# Editing a minibinder against a WPP domain-containing protein

A valine near the end of a helix, beside an exposed strand edge, marked the binding site on the target, a WPP domain-containing protein from Pentapetalae.

Target sequence: MTISRSVIQENKTTKVGSEGGIALSEGLECCAYMKKLDLRDNMFGAEAGVSLSKSLSSYKHLTELYLSYLNLEDEVAIAVAKALKECASPIEVLEMAGNDITVEADSAIAACVAEKQDLNKLNLSKNELKQK

Starting binder: QKKKKKASYRIIDETLENEEEALELIEELEKALEEPEEEGEGEIVLGDLIIRRKGGKYIFTLVRGNRPIEIEVNSIPVNLIKKIREKMRKAAQQ

In silico complex, binder last:
């Protein structure tokens, strides 16, 4: 089962905001067979991002997770990495590009990568991960 | 003046033992190549770490068992790569 990002119209894209992101995340807790979740290019922000990170613990079959361009930032990226590290889902693909993630998330991301043995693709482009 | 085809390079250094030094060296090399290599491709092999540059992106391939992981970034995240490799080694030792 695949759940995709919002519908893209010819000239404009309808985006899910913070309240919609919270409601979607809570609704997805019942999707026991979900293997692919693509939420790219929405306006979640920190509050919806935290809600999403909590719902990740409910997924047991998730293999692909696309969270690029959601306005997550470090706190949420850390929470997502920790939830994925601890969940049973056999994650193979994780994308979190374009979320203003900095070196503050390095340890949480590294721990997640080391734990999730099926993970083979990680996209962290368009973040702020360069050392100073 | 060079030919019109894409510039490319491949560097293999199997004697490099300090991954931090290797990653810093690559960062300095990329600074030296900053303009002419935007269209080019590059590959650097440092033991079990493969670094590919393609279209303004870097792809770090780290070996683990039979399932390597590819990490895509736009700049070289020295500390993140070091932390990933350190934690992966500890996990392999149990």
């Amino acid at each position: 089962m695949t759940i995709s990002r919002s519908v893209i119209q010819e000239n404009k894209t309808t985006k899910v905001g913070s309240e919609g992101g919270i409601a979607l995340s809570e609704g997805l807790e019942c999707c026991a067979y979900m293997k692919k979740l693509d939420l790219r290019d929405n306006m979640f922000g920190a509050e919806a991002g935290v809600s999403l990170s909590k719902s990740l613990s409910s997924y047991k079959h998730l293999t692909e997770l696309y969270l690029s361009y959601l306005n997550l930032e470090d706190e949420v990226a850390i929470a997502v990495a920790k939830a994925l590290k601890e969940c049973a889902s056999p994650i193979e693909v994780l994308e979190m590009a374009g979320n203003d993630i900095t070196v503050e998330a390095d340890s949480a991301i590294a721990a997640c990568v080391a734990e999730k043995q099926d993970l083979n693709k990680l996209n962290l482009s368009k973040n702020e991960l360069k050392q100073k | 003046q060079k030919k019109k085809k894409k510039a490319s390079y491949r560097i293999i250094d199997e004697t490099l033992e300090n991954e931090e030094e290797a990653l810093e060296l690559i960062e300095e090399l990329e600074k030296a190549l900053e303009e002419p290599e935007e269209e080019g491709e590059g590959e650097i092999v440092l033991g079990d770490l493969i670094i590919r540059r393609k279209g303004g992106k870097y792809i770090f391939t780290l070996v683990r068992g039979n399932r390597p992981i590819e990490i895509e970034v736009n700049s070289i995240p020295v500390n993140l790569i070091k932390k990933i490799r350190e934690k992966m080694r500890k996990a392999a030792q149990q």

That valine, Val113, touched binder Arg64, Ile69 and Ile84. The binder's fourth strand paired with the target's strand edge, and its second helix lay against the target helix. Below, residues numbered above 100 belong to the target and all others to the 94-residue binder. All structures and binding effects are computed estimates that only experiments could confirm.

1. The first design combined Ile11Leu + Lys87Glu. Loop residue Ile11 had no steady target contact, while Lys87, on the second helix, touched Ala110 and Ala111. The predicted effect was positive, and this became the working design. Leu11 stayed off the interface and Glu87 touched only Ala110, so the contacts did not explain the gain.

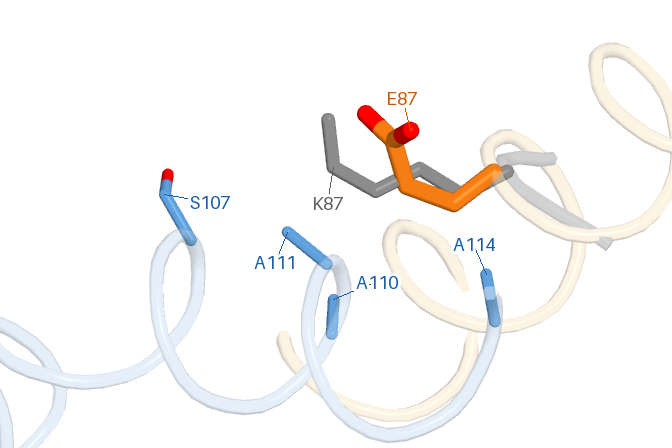
Lys87Glu, with the old side chain gray, the new one orange, and target Ser107, Ala110, Ala111 and Ala114 blue. Dashes in these pictures mark polar contacts in a single prediction; only those that persist from model to model count as bonds in the text.

2. Arg64Tyr + Leu80Gln replaced a third-strand arginine that hydrogen-bonded to the backbone of Val113, Lys116 and Leu119, and a helix leucine resting on Asp106 and Ile109. The pair was predicted to weaken binding greatly and was dropped. No reliable complex emerged. Losing the arginine's hydrogen bonds, the leucine's nonpolar packing, or both could have been responsible.

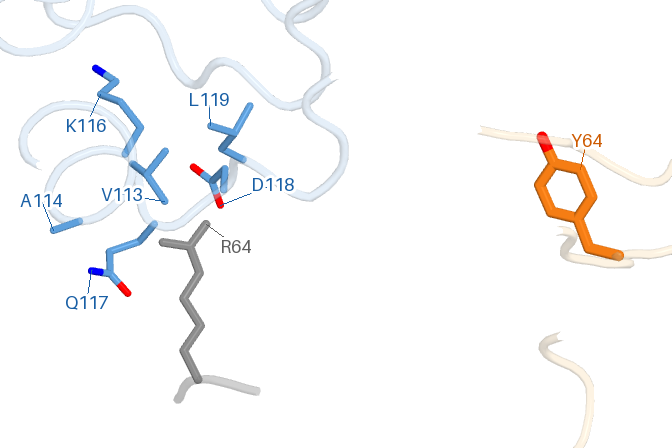
Arg64Tyr laid onto the earlier pose, near target Val113, Lys116 and Leu119.

3. Glu72Ala + Glu87Ala trimmed two glutamates: Glu72, whose backbone paired with Leu122, Leu124 and Ser125, and Glu87, which touched Ala110. Predicted binding was essentially unchanged, and the working design stood. Ala72 kept the pairing and its contact with Asn123, while Ala87 grazed Ala110 and Ala114. Neither carboxylate seemed essential.

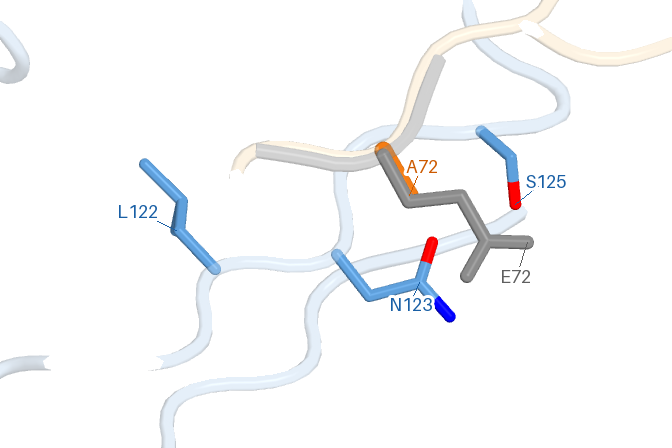
Glu72Ala beside target Leu122, Asn123 and Ser125.

4. Next came Ile69Val + Ser75Asn. Strand residue Ile69 lay against Val113, Leu119 and Asn120, and loop residue Ser75 brushed Lys130. The predicted effect was neutral, and neither edit was kept. Val69 lost Val113 but held the other two, and Asn75 leaned on Lys130. A smaller branched hydrophobe apparently sufficed at 69.

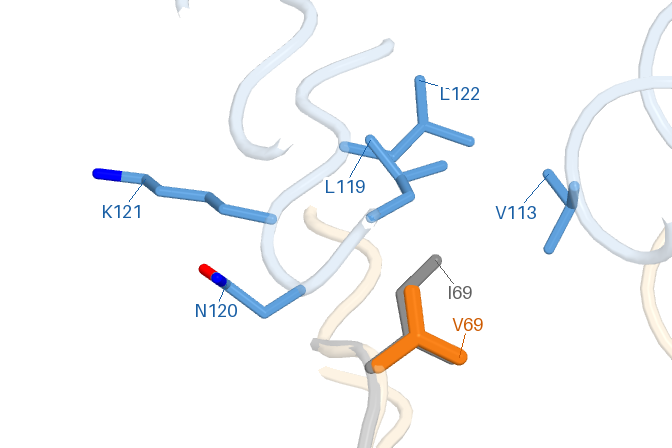
Ile69Val beside target Val113, Leu119 and Asn120.

5. Leu23Lys + Ile26Glu put charges at two first-helix positions that had no steady target contact. This was predicted to strengthen binding, and both edits entered the working design. Glu26 lay against Lys130 and Gln131 and hydrogen-bonded to the Gln131 backbone, while Lys23 grazed Gln131 and Lys132. Binder Glu19 also reached Gln131, and Leu80 reached Leu129. The more polar helix face probably suited the target's polar tail, though neither edit was tested alone.

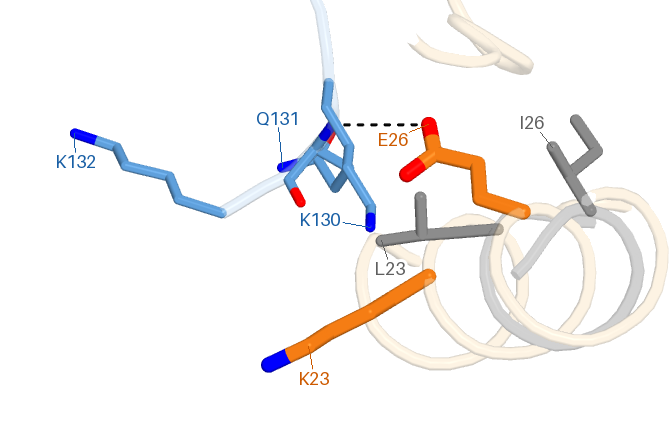
Leu23Lys + Ile26Glu near target Lys130, Gln131 and Lys132, with the old binder laid onto the new pose.

6. Glu19Asp + Arg67Lys preserved the charges of residues touching Gln131 and Asn120, respectively. Predicted binding hardly moved, so the working design remained. Asp19 added a hydrogen bond to Gln131, whereas Lys67 made no lasting contact, and the gain and loss may have cancelled.

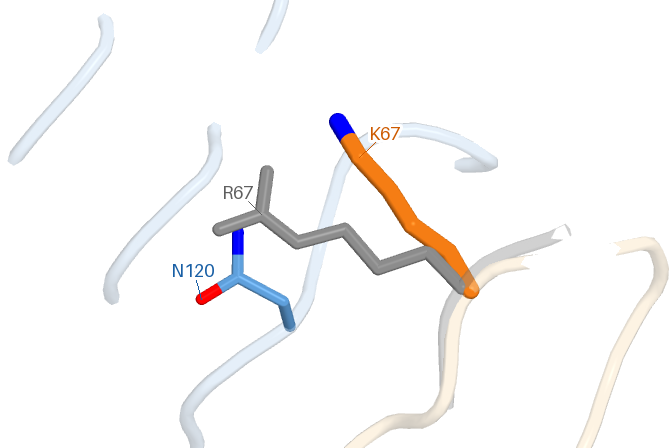
Arg67Lys beside target Asn120.

7. In Arg64Asn + Glu87Val, the outgoing arginine had bonded to the Val113 and Lys116 backbone, and the glutamate had touched Ala110. The predicted effect was strongly negative, and the design was discarded. The binder could not be placed reliably. Asparagine was plausibly too short to reach those carbonyls, and valine is also a poor helix former.

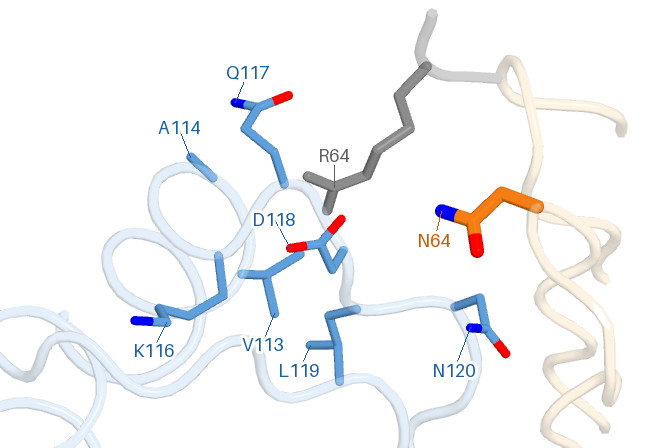
Arg64Asn laid onto the earlier pose, near target Val113, Lys116 and Gln117.

8. Ile69Lys + Asn79Lys replaced the isoleucine against Leu119 and Asn120 and a second-helix asparagine bonded to Gln131. Binding was predicted to weaken sharply, and neither lysine was kept. With no dependable pose, the cause was uncertain, but a charge pressed against nonpolar Leu119 would likely be costly.

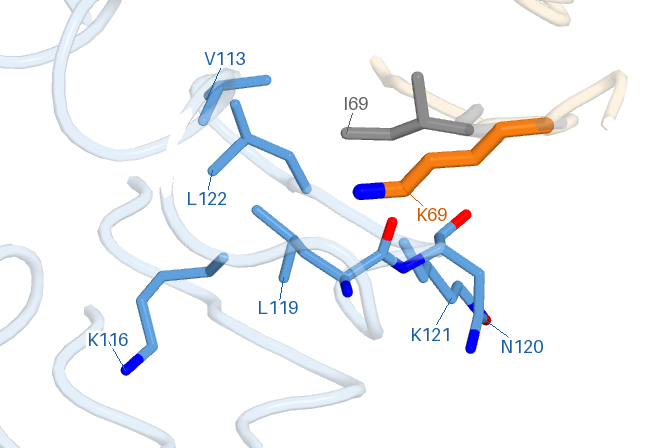
Ile69Lys laid onto the earlier pose, near target Val113, Leu119 and Leu122.

9. Val73Ala + Ala91Asp altered two glancing contacts, Val73 with Leu124 and Ser125, and Ala91 with Ala114 and Gln117. The predicted effect was negative, leaving the working design in place. Ala73 kept its light contacts, but Asp91, late in the second helix, sat near Glu115. Repulsion between the acids was a likely cost, although alanine may also have loosened the strand.

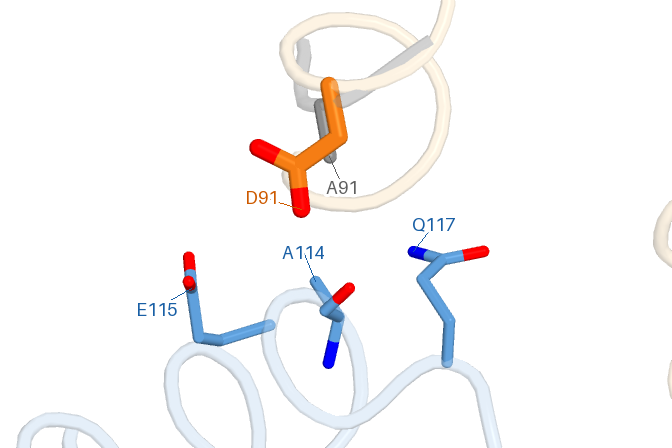
Ala91Asp beside target Ala114, Glu115 and Gln117.

10. Glu70Met + Glu72Phe changed both residues whose backbones paired with the target between Asn120 and Ser125. A large weakening of binding was predicted, and the edits were dropped. No trustworthy pose remained. Backbone pairing does not itself require glutamate, so perhaps the large hydrophobic side chains fitted poorly beside Lys121 and Asn123.

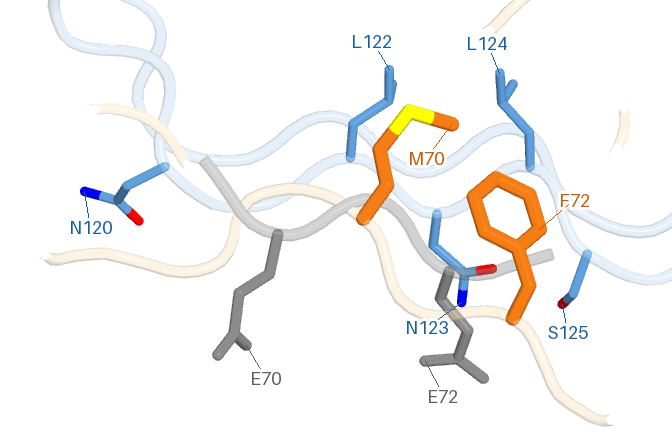
Glu70Met + Glu72Phe along target Asn120, Leu122, Asn123, Leu124 and Ser125.

11. Glu26Asp + Arg64Phe shortened the glutamate on Lys130 and Gln131 and removed the arginine bonded to Val113 and Lys116. The predicted effect was strongly negative, and the working design stood. Neither new residue held a steady contact, and binder Glu19 and Asn79 lost Gln131. Binder Arg67 moved in to bond with the backbone of Val113, Ala114 and Lys116, apparently without offsetting the combined losses.

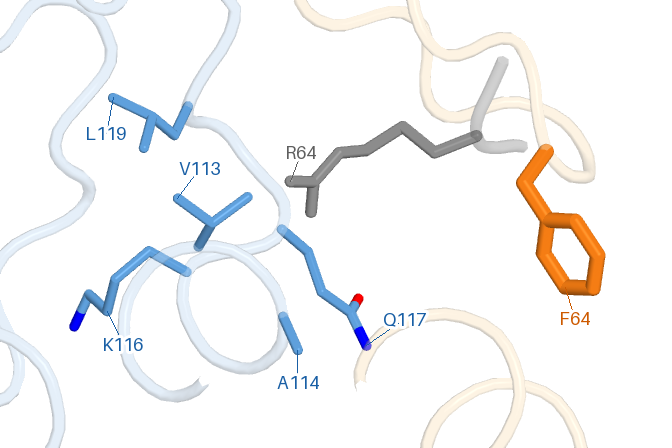
Arg64Phe near target Val113, Lys116 and Gln117.

12. Glu26Asp + Glu87Lys repeated that shortening beside Lys130 and Gln131 and restored lysine where glutamate touched Ala110. This design was predicted to weaken binding and was set aside. Lys87 regained Ala111, but Asp26 only brushed Lys130, and Glu19 again lost Gln131. Aspartate probably lacked the reach to hold the tail, though the reversal at 87 may have contributed.

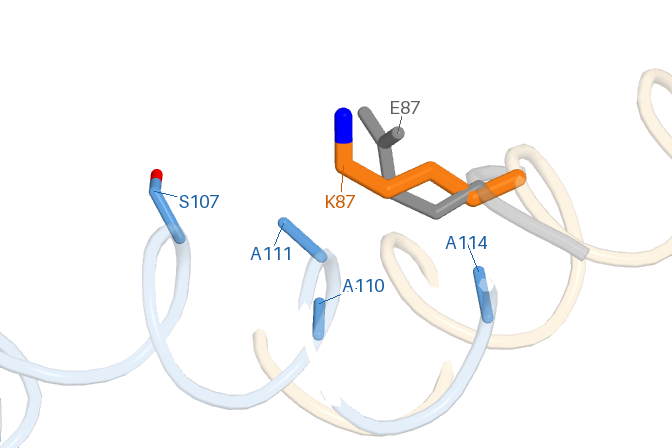
Glu87Lys beside target Ala110 and Ala111.

13. Glu72Leu + Ser75Tyr replaced the paired-strand glutamate next to Asn123 and the serine on Lys130. The predicted effect was negative, so neither was carried forward. Leu72 kept the pairing, and Tyr75 hydrogen-bonded to the backbone from Asn127 through Lys130, yet binder Glu26 lost Gln131. Tyrosine may have competed for the tail, or leucine may have suited its polar neighbour poorly.

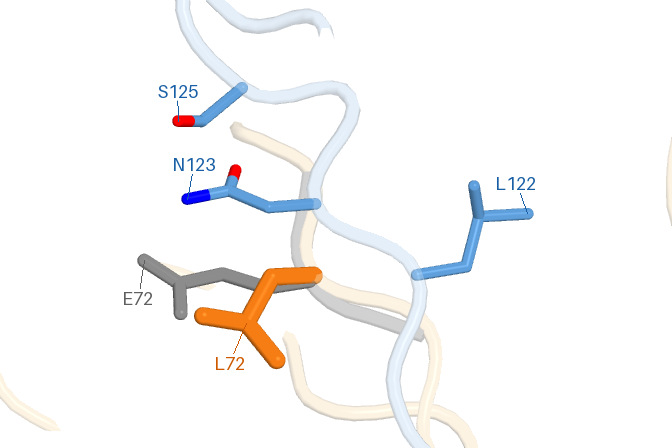
Glu72Leu beside target Leu122, Asn123 and Ser125.

14. Arg64Val + Arg67Lys changed both the arginine bonded to Val113 and Lys116 and the one resting on Asn120. Predicted binding stayed about level, and the working design was retained. Val64 made no steady contact, but Lys67 took over both backbone hydrogen bonds and the contact with Gln117. With the tail still held, unlike in design 11, a donor from another position seemed sufficient.

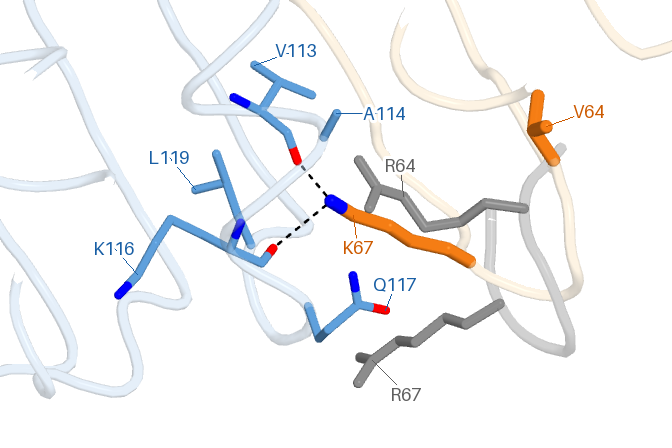
Arg64Val + Arg67Lys near target Val113, Lys116 and Gln117, with the old binder laid onto the new pose.

15. Glu19Gln + Asn79Arg edited two partners of Gln131, the first touching it and the second hydrogen-bonded to it. The predicted effect was negligible, and neither was adopted. Gln19 stayed on Gln131, while Arg79 instead formed a salt bridge with Asp106, plausibly an even trade.

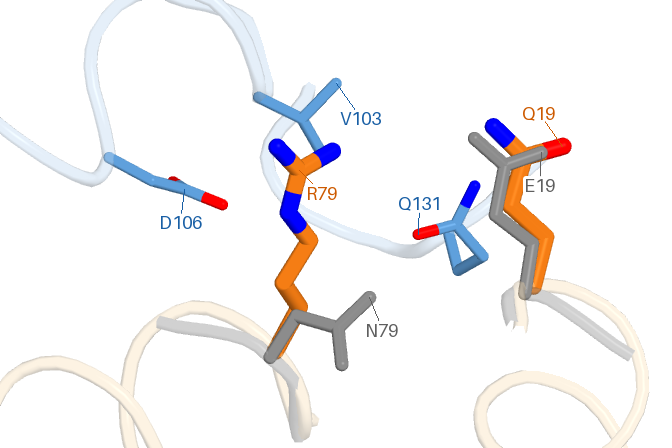
Glu19Gln + Asn79Arg with target Val103, Asp106 and Gln131.

16. Glu26Tyr + Ile69Phe put aromatic rings in place of the glutamate on Lys130 and Gln131 and the isoleucine on Leu119 and Asn120. The pair was predicted to weaken binding and was not kept. Phe69 added contacts with Val113 and Leu122, but Tyr26 found no steady partner, and binder Glu19 and Asn79 lost Gln131. Loosening the tail probably outweighed any benefit from the extra packing.

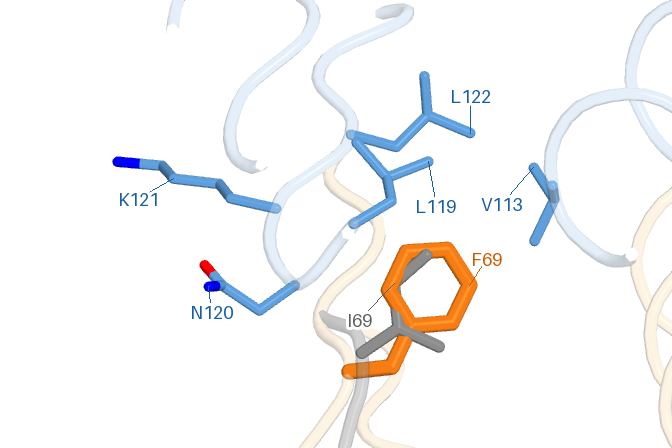
Ile69Phe among target Val113, Leu119, Asn120 and Leu122.

The best overall was design 5, carrying Ile11Leu + Leu23Lys + Ile26Glu + Lys87Glu. Together these edits were predicted to strengthen binding greatly over the start, and the complex was modelled with confidence.

Final binder: QKKKKKASYRLIDETLENEEEAKELEEELEKALEEPEEEGEGEIVLGDLIIRRKGGKYIFTLVRGNRPIEIEVNSIPVNLIKKIREEMRKAAQQ

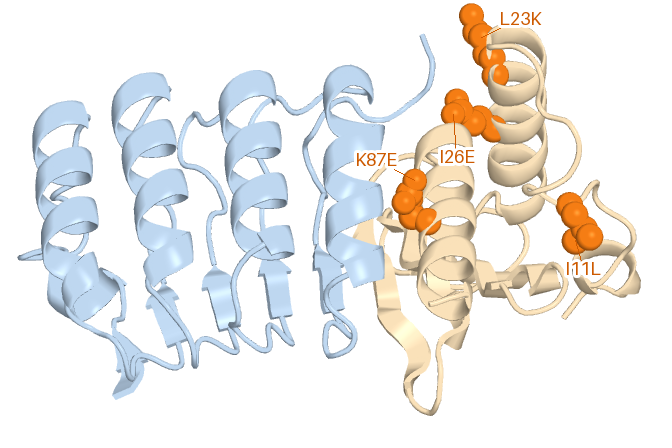
The final complex, with the target pale blue, the binder pale orange and side chains that differ from the start as orange spheres.

The predictions favored a binder that engaged the target's strand edge, helix and tail together. At the strand edge, binder positions 70 and 72 paired through their backbones, with glutamate or alanine acceptable at 72 and isoleucine or valine at neighbouring 69. The target helix was covered by nonpolar Leu80, Ile84 and Met88, and its terminal carbonyls took a long, positively charged donor, either Arg64 or Lys67. The tail was best held with glutamate at 26, alongside polar residues at 19 and 79 and a salt bridge from binder Glu30 to Lys130.

Because edits came in pairs, the things to avoid remain inferences. The predictions disfavored leaving those carbonyls without a donor, a shorter or aromatic residue at 26, a positive charge at 69, large hydrophobes at 70 and 72, and an acid at 91 facing target Glu115.